Editing a nanobody against acyl carrier protein

Target, acyl carrier protein from Spirosoma (possibly a single domain of it): MQTVYTHLRYFLTRTFTLKSADIAPGEQLQRDLGLNEWEFLEVVVYLETLFGLTLPDDTLVPVLTVEQLCSLIVSHKPGGIVPLPLMNSRVAA

Starting nanobody binder, numbered sequentially along the chain: QVQLVESGGGSVQAGGSLRLSCVASGDTSGIYVLGWFRQAPGKEREGVAALFISRGTTYYADSVKGRFTVSLDNAKNTVYLQMNSLKPEDTALYYCAALDFLTGGGGPTGSYDYWGQGTQVTVSA

This is the structural model for those sequences.
């Protein structure tokens, strides 16, 4: 199942005005899709939050492709648990 | 819905310090990135600093690295921007912004989901 890939494409098209047809598995997130380092980290933490995991820092190399990021998420994914939000927050009066 | 309110702006001499605060209210349980942005007159809005909550890490624009520090007080739902060694080029309207995972995985194209009203920082030579 390409569940991670589906979420990644959805986030990229909504957040960065990328066209779905331009988001191919072999495209590098930074070089080919044009994300700067800040934007790249936004993509990473979106997926980490969604799947309840944190990727090791040494796996987050600038040359990562779309499919390589998906593979990292799949290999670190906890089984079937929907992640809870990380921010400890309350409604202010 | 989330509301962000900045405070702590003001006027300071070059070399001085200010601490900005951003209080988040509403349903903040889905916020996964908190960012500080700034816009000087006649310029495009630019990113200054971000807190990537899932990782517990921060990122800074090169122009402020080593001088600015972002932090979060979870108990108060408040993110801070400590600004040291201020320069006249830091003069801008500073905004707090957030990405909210629960709004469908991000905001509209090219924008964060929530923005504050901004707080003015003026640094005189």
């Amino acid at each position: 199942m390409q569940t991670v890939y589906t979420h990644l494409r959805y986030f990229l098209t909504r957040t960065f005005t990328l066209k779905s047809a331009d988001i191919a598995p072999g495209e590098q997130l930074q070089r080919d899709l044009g994300l700067n380092e800040w934007e790249f980290l936004e993509v990473v933490v979106y997926l980490e939050t969604l799947f309840g995991l944190t990727l090791p820092d040494d796996t987050l190399v600038p040359v990562l492709t779309v499919e390589q990021l998906c593979s990292l998420i799949v290999s670190h994914k906890p089984g079937g648990i929907v992640p809870l939000p990380l921010m400890n927050s309350r409604v202010a009066a | 819905q989330v509301q962000l309110v900045e405070s702590g702006g003001g006027s300071v001499q070059a070399g001085g310090s200010l601490r900005l605060s951003c209080v988040a209210s509403g349903d903040t349980s889905g916020i996964y990135v908190l960012g500080w942005f700034r816009q000087a007159p006649g310029k495009e809005r630019e990113g200054v600093a971000a807190l990537f909550i899932s990782r517990g890490t921060t990122y800074y624009a090169d122009s402020v690295k080593g001088r600015f520090t972002v932090s979060l007080d979870n108990a108060k739902n408040t993110v801070y921007l400590q600004m040291n060694s201020l320069k006249p080029e830091d003069t801008a309207l500073y905004y707090c912004a957030a990405l909210d995972f629960l709004t469908g995985g991000g905001g509209p194209t090219g924008s964060y989901d929530y923005w504050g009203q901004g707080t003015q920082v003026t640094v005189s030579a």

All structures and binding effects here are computed predictions, and none was measured in an experiment.

1. The edit is F101L in the binder's CDR3, where F101 rests against target Y46, T49 and L50. What is the predicted net effect on binding, compared with the starting design? Result: a net gain is predicted. L101 touches the same residues, although binder G110 loses a backbone hydrogen bond to target T15. Leucine may fit this largely nonpolar helical patch more comfortably than a rigid ring does. F101L is carried forward, and this mutant becomes the best design so far.

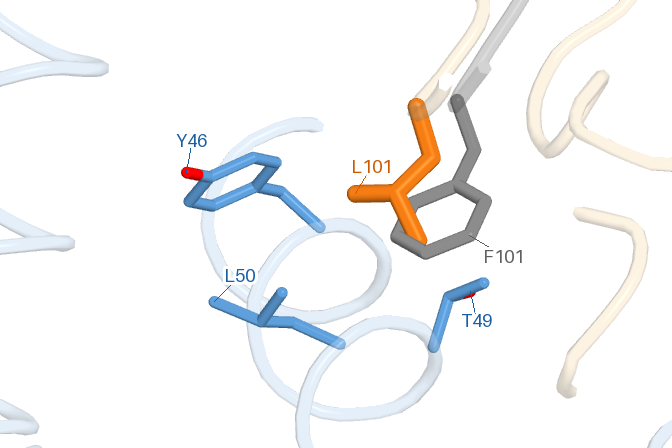
F101L beside target Y46, T49 and L50, with the old side chain in gray, the new one in orange and target residues in blue. Throughout, dashed lines are the polar contacts of just the one model drawn; the text follows the consensus of the predictions, so the two can differ.

2. This mutant pairs L101F with D113Y, both in CDR3. L101 lies against target Y46, T49 and L50, and D113 forms a salt bridge with target R14. Is the pair predicted to bind better than the best design so far? Result: no, predicted binding is far worse. F101 keeps leucine's partners, while Y113 gives up R14 and hydrogen-bonds to target E42. Undoing the earlier gain and removing a charge pair probably both hurt. Neither edit is kept.

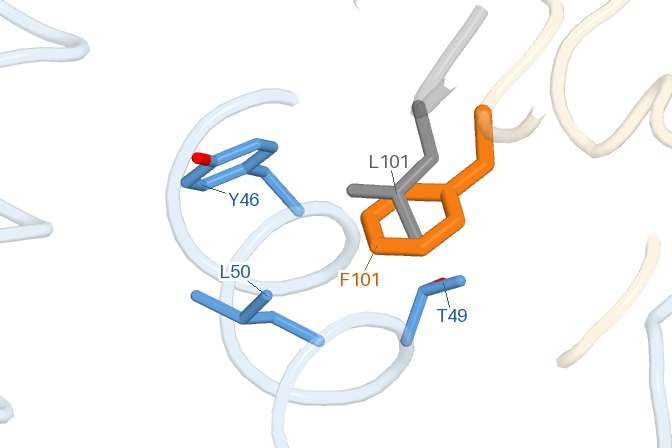
L101F beside target Y46, T49 and L50.

3. D113W alone replaces the CDR3 aspartate that pairs with target R14. Would the binder be expected to bind better or worse? Result: far worse, by prediction. W113 makes no lasting target contact, and binder T109 and G110 lose contacts with target T17 and R14, respectively. Tryptophan cannot offer arginine a negative charge, and the salt bridge may also help hold the neighboring loop in place. D113 stays.

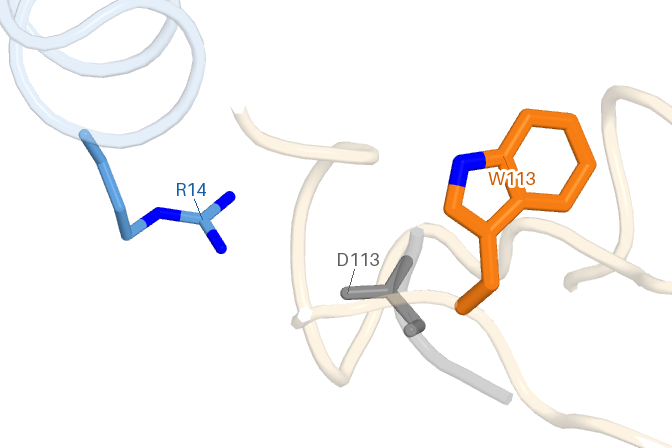
D113W with target R14.

4. Here S29F in CDR1 joins L101F in CDR3. S29 only grazes target N88, while L101 sits against target Y46, T49 and L50. Would this mutant be predicted to bind less well than the best design so far? Result: yes, weaker binding is predicted. F29 settles against N88 and F101 meets the same patch, but binder S54 loses its hydrogen bond to target E48. The return of phenylalanine at 101 could explain the decline, so the effect of S29F remains unclear. Both edits are dropped.

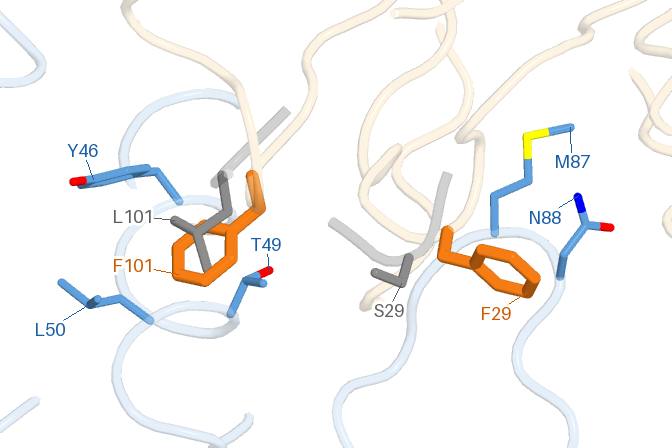
L101F and S29F with target Y46, T49, L50, M87 and N88.

5. The edits are T28S in CDR1 and I53G in CDR2. T28 hydrogen-bonds to target N88, and I53 leans on target L86. Is this a predicted stronger binder, a weaker binder, or no change? Result: a weaker binder is predicted. S28 touches target M87 instead, and G53 hardly reaches L86. Binder I31, L34 and L72 pick up contacts with L86, apparently without making up the loss. Removing isoleucine's nonpolar bulk is a plausible cause, though the edits are not tested separately. Neither is kept.

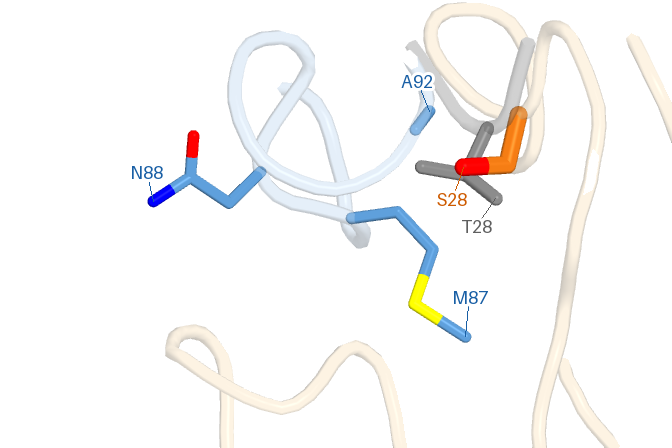
T28S near target M87, N88 and A92.

6. G104T adds a side chain to a CDR3 glycine whose backbone hydrogen-bonds to target Y10. How would it change modelled engagement with the target? Result: modelled engagement is about the same. T104 keeps the bond to Y10. Because that contact uses the backbone, a small side chain can probably be added with little effect. The best design so far retains G104.

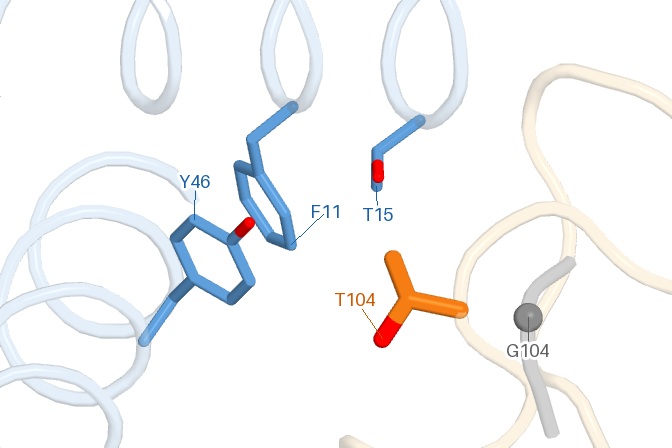
G104T with target F11, T15 and Y46, the old binder overlaid on the new pose.

7. This mutant combines L99F and S111V in CDR3. L99 lies against target E42, and S111 just brushes target T15. What is the net effect on predicted binding? Result: a large net loss is predicted. F99 touches both T15 and E42, V111 still only brushes T15, and binder T109 loses target T17. A rigid nonpolar ring may suit the acidic E42 poorly, or valine may disturb the loop, but the contacts do not settle which. Both edits are discarded.

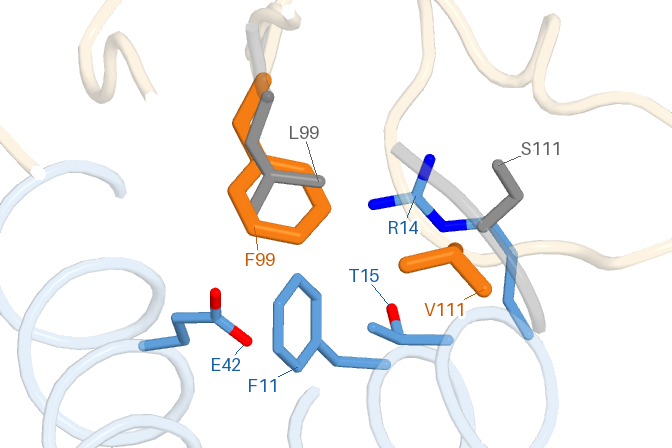
L99F and S111V near target F11, R14, T15 and E42.

8. The edits are T57S in CDR2 and L99R in CDR3. T57 has no persistent target contact, and L99 rests on target E42. Does the pair improve predicted binding? Result: yes, predicted binding goes up. S57 also makes no steady contact, while R99 keeps touching E42 and forms a salt bridge with it. The backbones of binder G105 and G107 gain hydrogen bonds to target R14, although binder Y59 loses its bond to target E37. The new charge pair is the likeliest explanation, but no mutant isolates it. Both edits join F101L in the best design so far.

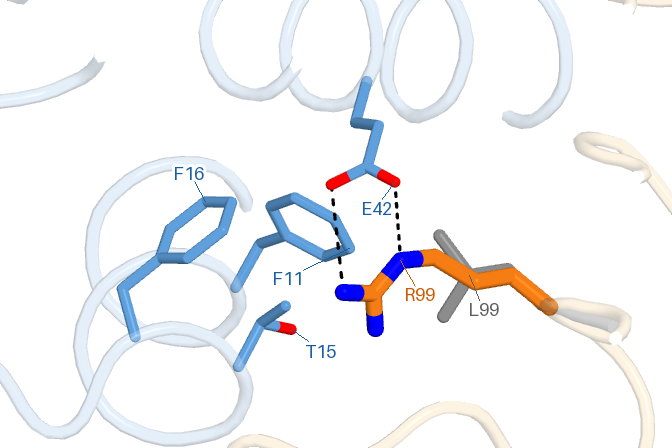
L99R among target F11, T15, F16 and E42.

9. P108W replaces a CDR3 proline that lightly touches target R14. Would predicted binding be better or worse? Result: the prediction is far worse. W108 finds no stable partner, binder G105 loses its bond to R14, and binder Y32 loses target F11. Proline restricts the backbone, so it may shape this glycine-rich loop in a way that tryptophan cannot. P108 stays.

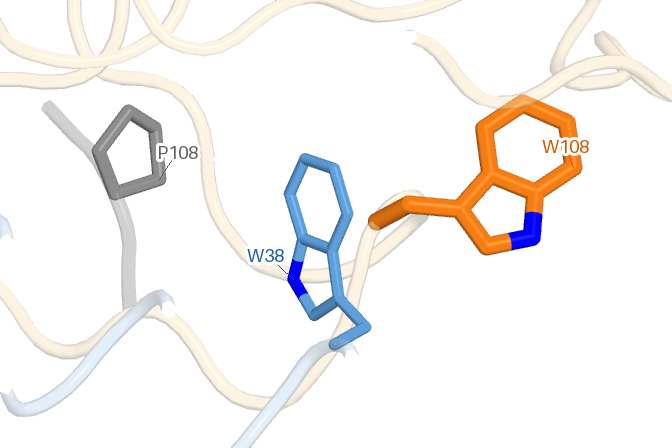
P108W with target W38, the old binder overlaid on the new pose.

10. This mutant carries I31L in CDR1 and G105Y in CDR3. I31 contacts target M87, and the G105 backbone hydrogen-bonds to target R14. Would it be expected to bind less well than the best design so far? Result: no, comparable binding is expected. L31 has no regular target contact, Y105 only skims R14, and binder framework residue N74 loses its bonds to the backbone of target M87 and N88. These contacts may be dispensable, since nothing gained explains the unchanged outcome. The edits are not adopted.

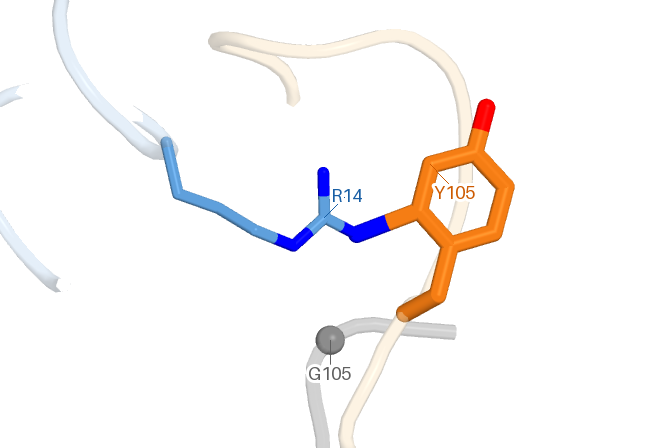
G105Y with target R14, the old binder overlaid on the new pose.

11. I31K in CDR1 comes with G110E in CDR3. I31 touches target M87, while G110 makes backbone-to-backbone hydrogen bonds with target R14 and T15. Which prediction fits: stronger binder, weaker binder, or no change? Result: a predicted weaker binder. The binder shifts on the target, leaving K31 grazing target T49 and E110 without a steady partner. Binder Y32 loses target F11, V45 and Y46. Glycine may allow a close backbone approach that glutamate prevents, though the new charge at 31 could also contribute. Neither edit is kept.

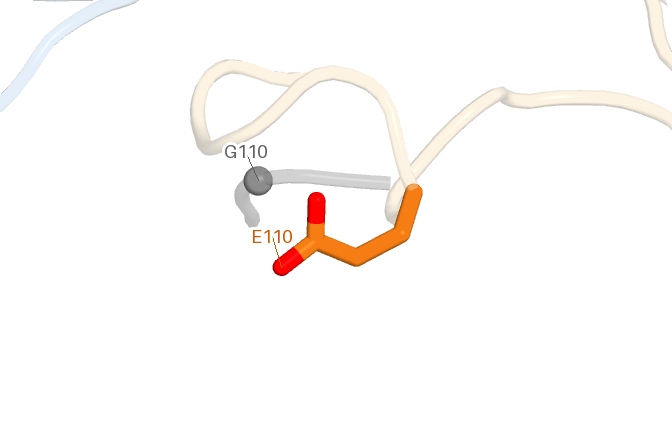
G110E, with the old binder overlaid on the new pose and no target residue near enough to draw.

12. The edits are Y32I in CDR1 and R55L in CDR2. Y32 lies against target F11, V45, Y46 and T49. R55 touches target V45, forms salt bridges with E48 and D57, and hydrogen-bonds to the backbone of target L55. How would the pair change modelled engagement? Result: it weakens modelled engagement. I32 keeps tyrosine's partners except F11. The binder's new L55 touches target L41, V44 and E48 but makes none of arginine's polar bonds. Lost charge pairing and shorter reach at 32 are both plausible causes. Both edits are dropped.

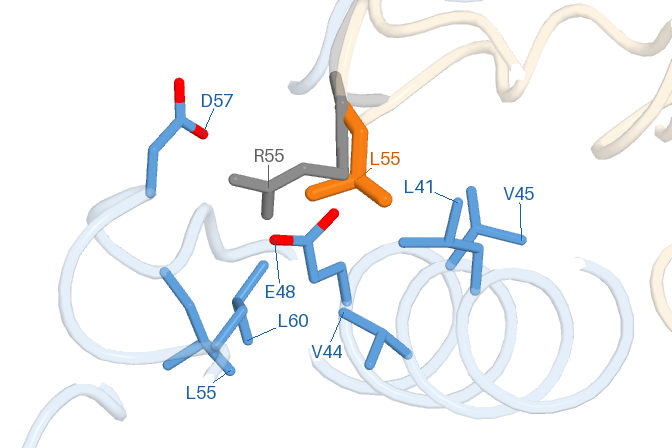
R55L among target L41, V44, V45, E48, L55, D57 and L60.

13. Y112L replaces a CDR3 tyrosine that hydrogen-bonds to target W38 and E42 and also rests against E42. What net effect on binding is predicted? Result: a large net loss in predicted binding. L112 has no lasting target contact, the binder shifts, and its G107 and G110 lose their bonds to target R14. Leucine lacks both the reach and the hydroxyl of tyrosine, which probably anchors CDR3 here. Y112 stays.

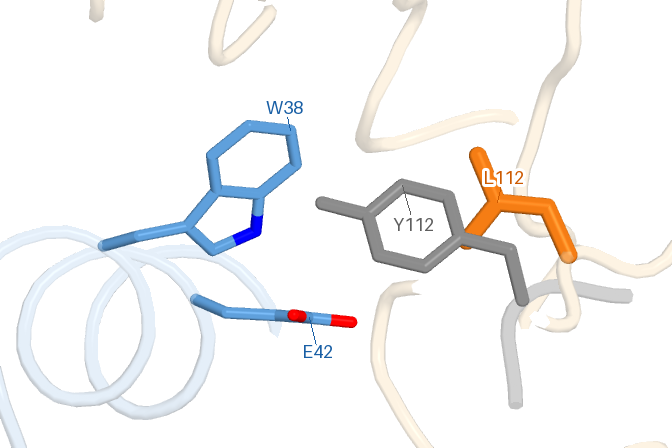
Y112L with target W38 and E42.

14. This mutant pairs L101F with P108S in CDR3. L101 meets target Y46, T49 and L50, and P108 brushes target R14. Is it expected to bind better than the best design so far? Result: no, it is expected to bind far worse. F101 adds a contact with target L84, S108 has no steady partner, and binder G105 loses its bond to R14. The outcome fits the earlier preferences for leucine at 101 and proline at 108, although their shares cannot be separated. Neither edit is kept.

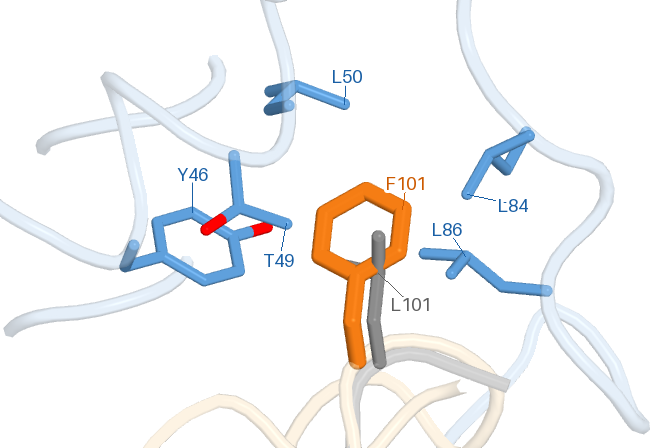
L101F with target Y46, T49, L50, L84 and L86, the old binder overlaid on the new pose.

15. Y32V alone replaces the CDR1 tyrosine that spans target F11, V45, Y46 and T49. Would the binder be predicted to bind better or worse? Result: far worse, according to the prediction. V32 reaches only T49, and binder G107 and G110 lose their bonds to target R14. Valine is probably too short to cover this broad patch, as isoleucine may have been to a lesser degree. Y32 stays.

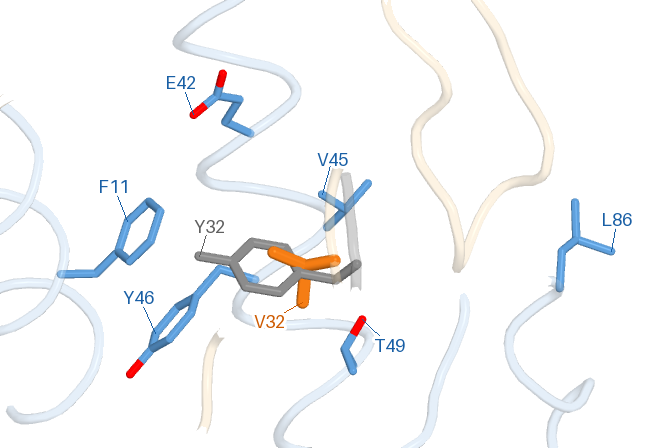
Y32V near target F11, E42, V45, Y46, T49 and L86.

16. The edits are G104A and G107R in CDR3. G104 now only grazes target Y10, and the G107 backbone hydrogen-bonds to target R14. Is weaker binding predicted for this mutant than for the best design so far? Result: no, similar binding is predicted. A104 has no steady contact, R107 only brushes R14, and binder G105 loses its bond to R14. This stretch seems tolerant, perhaps because its side chains can point into solvent. The edits are not adopted.

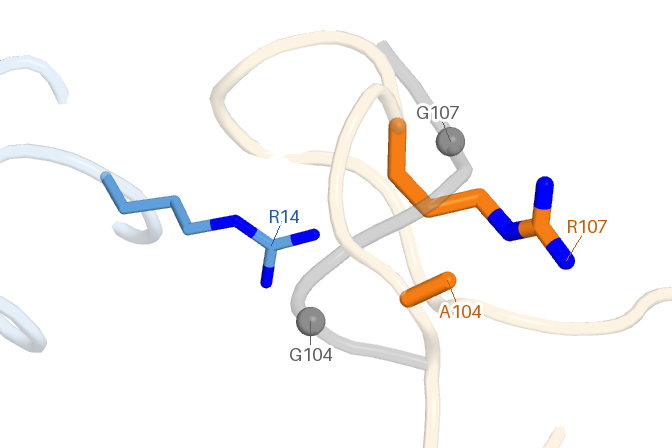
G107R and G104A with target R14.

The best design overall is mutant 8, which carries T57S, L99R and F101L. It is predicted to bind far better than the starting design, and its modelled interface is of moderate confidence.

Final binder sequence: QVQLVESGGGSVQAGGSLRLSCVASGDTSGIYVLGWFRQAPGKEREGVAALFISRGSTYYADSVKGRFTVSLDNAKNTVYLQMNSLKPEDTALYYCAARDLLTGGGGPTGSYDYWGQGTQVTVSA

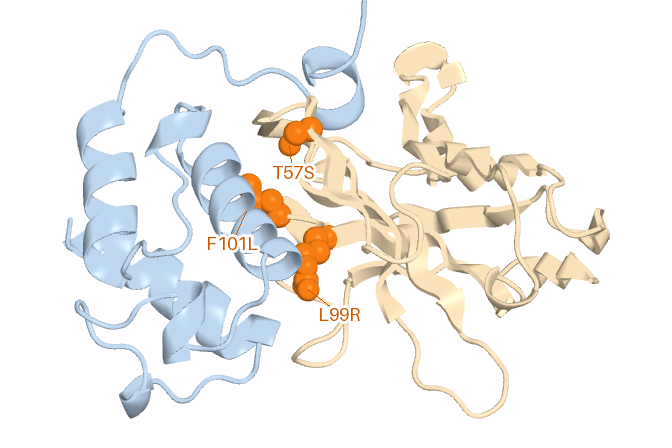
The whole final complex, with the target in pale blue, the binder in pale orange and side chains that differ from the start as orange spheres.

Against this target, the predictions favor nonpolar side chains of the appropriate size on the helical face. Binder Y32 supplies a large ring across target F11, V45, Y46 and T49, while binder 101 does better with leucine than phenylalanine against Y46, T49 and L50. Binder F37, A50, F52 and Y59 cover the area around target W38 and L41, though they are never edited here.

The predictions also favor matching the target's charges and polar groups. Binder D113 pairs with target R14 in the earlier models, and Y112 hydrogen-bonds to W38 and E42; replacing either alone is very costly. Arginine appears to suit binder 99, facing E42, and binder 55, facing E48 and D57, although the evidence for each comes from paired edits.

In CDR3, the predictions favor keeping P108 and probably G110, whose backbone meets target R14 and T15, while positions 104, 105 and 107 tolerate the changes tried. Nonpolar bulk at binder 53, against target L86, may also help. The predictions argue against shortening Y32 or Y112, trading charge pairs for uncharged bulk, and placing aromatic rings at 101, 108, 113 or possibly 99, even where a ring adds contacts.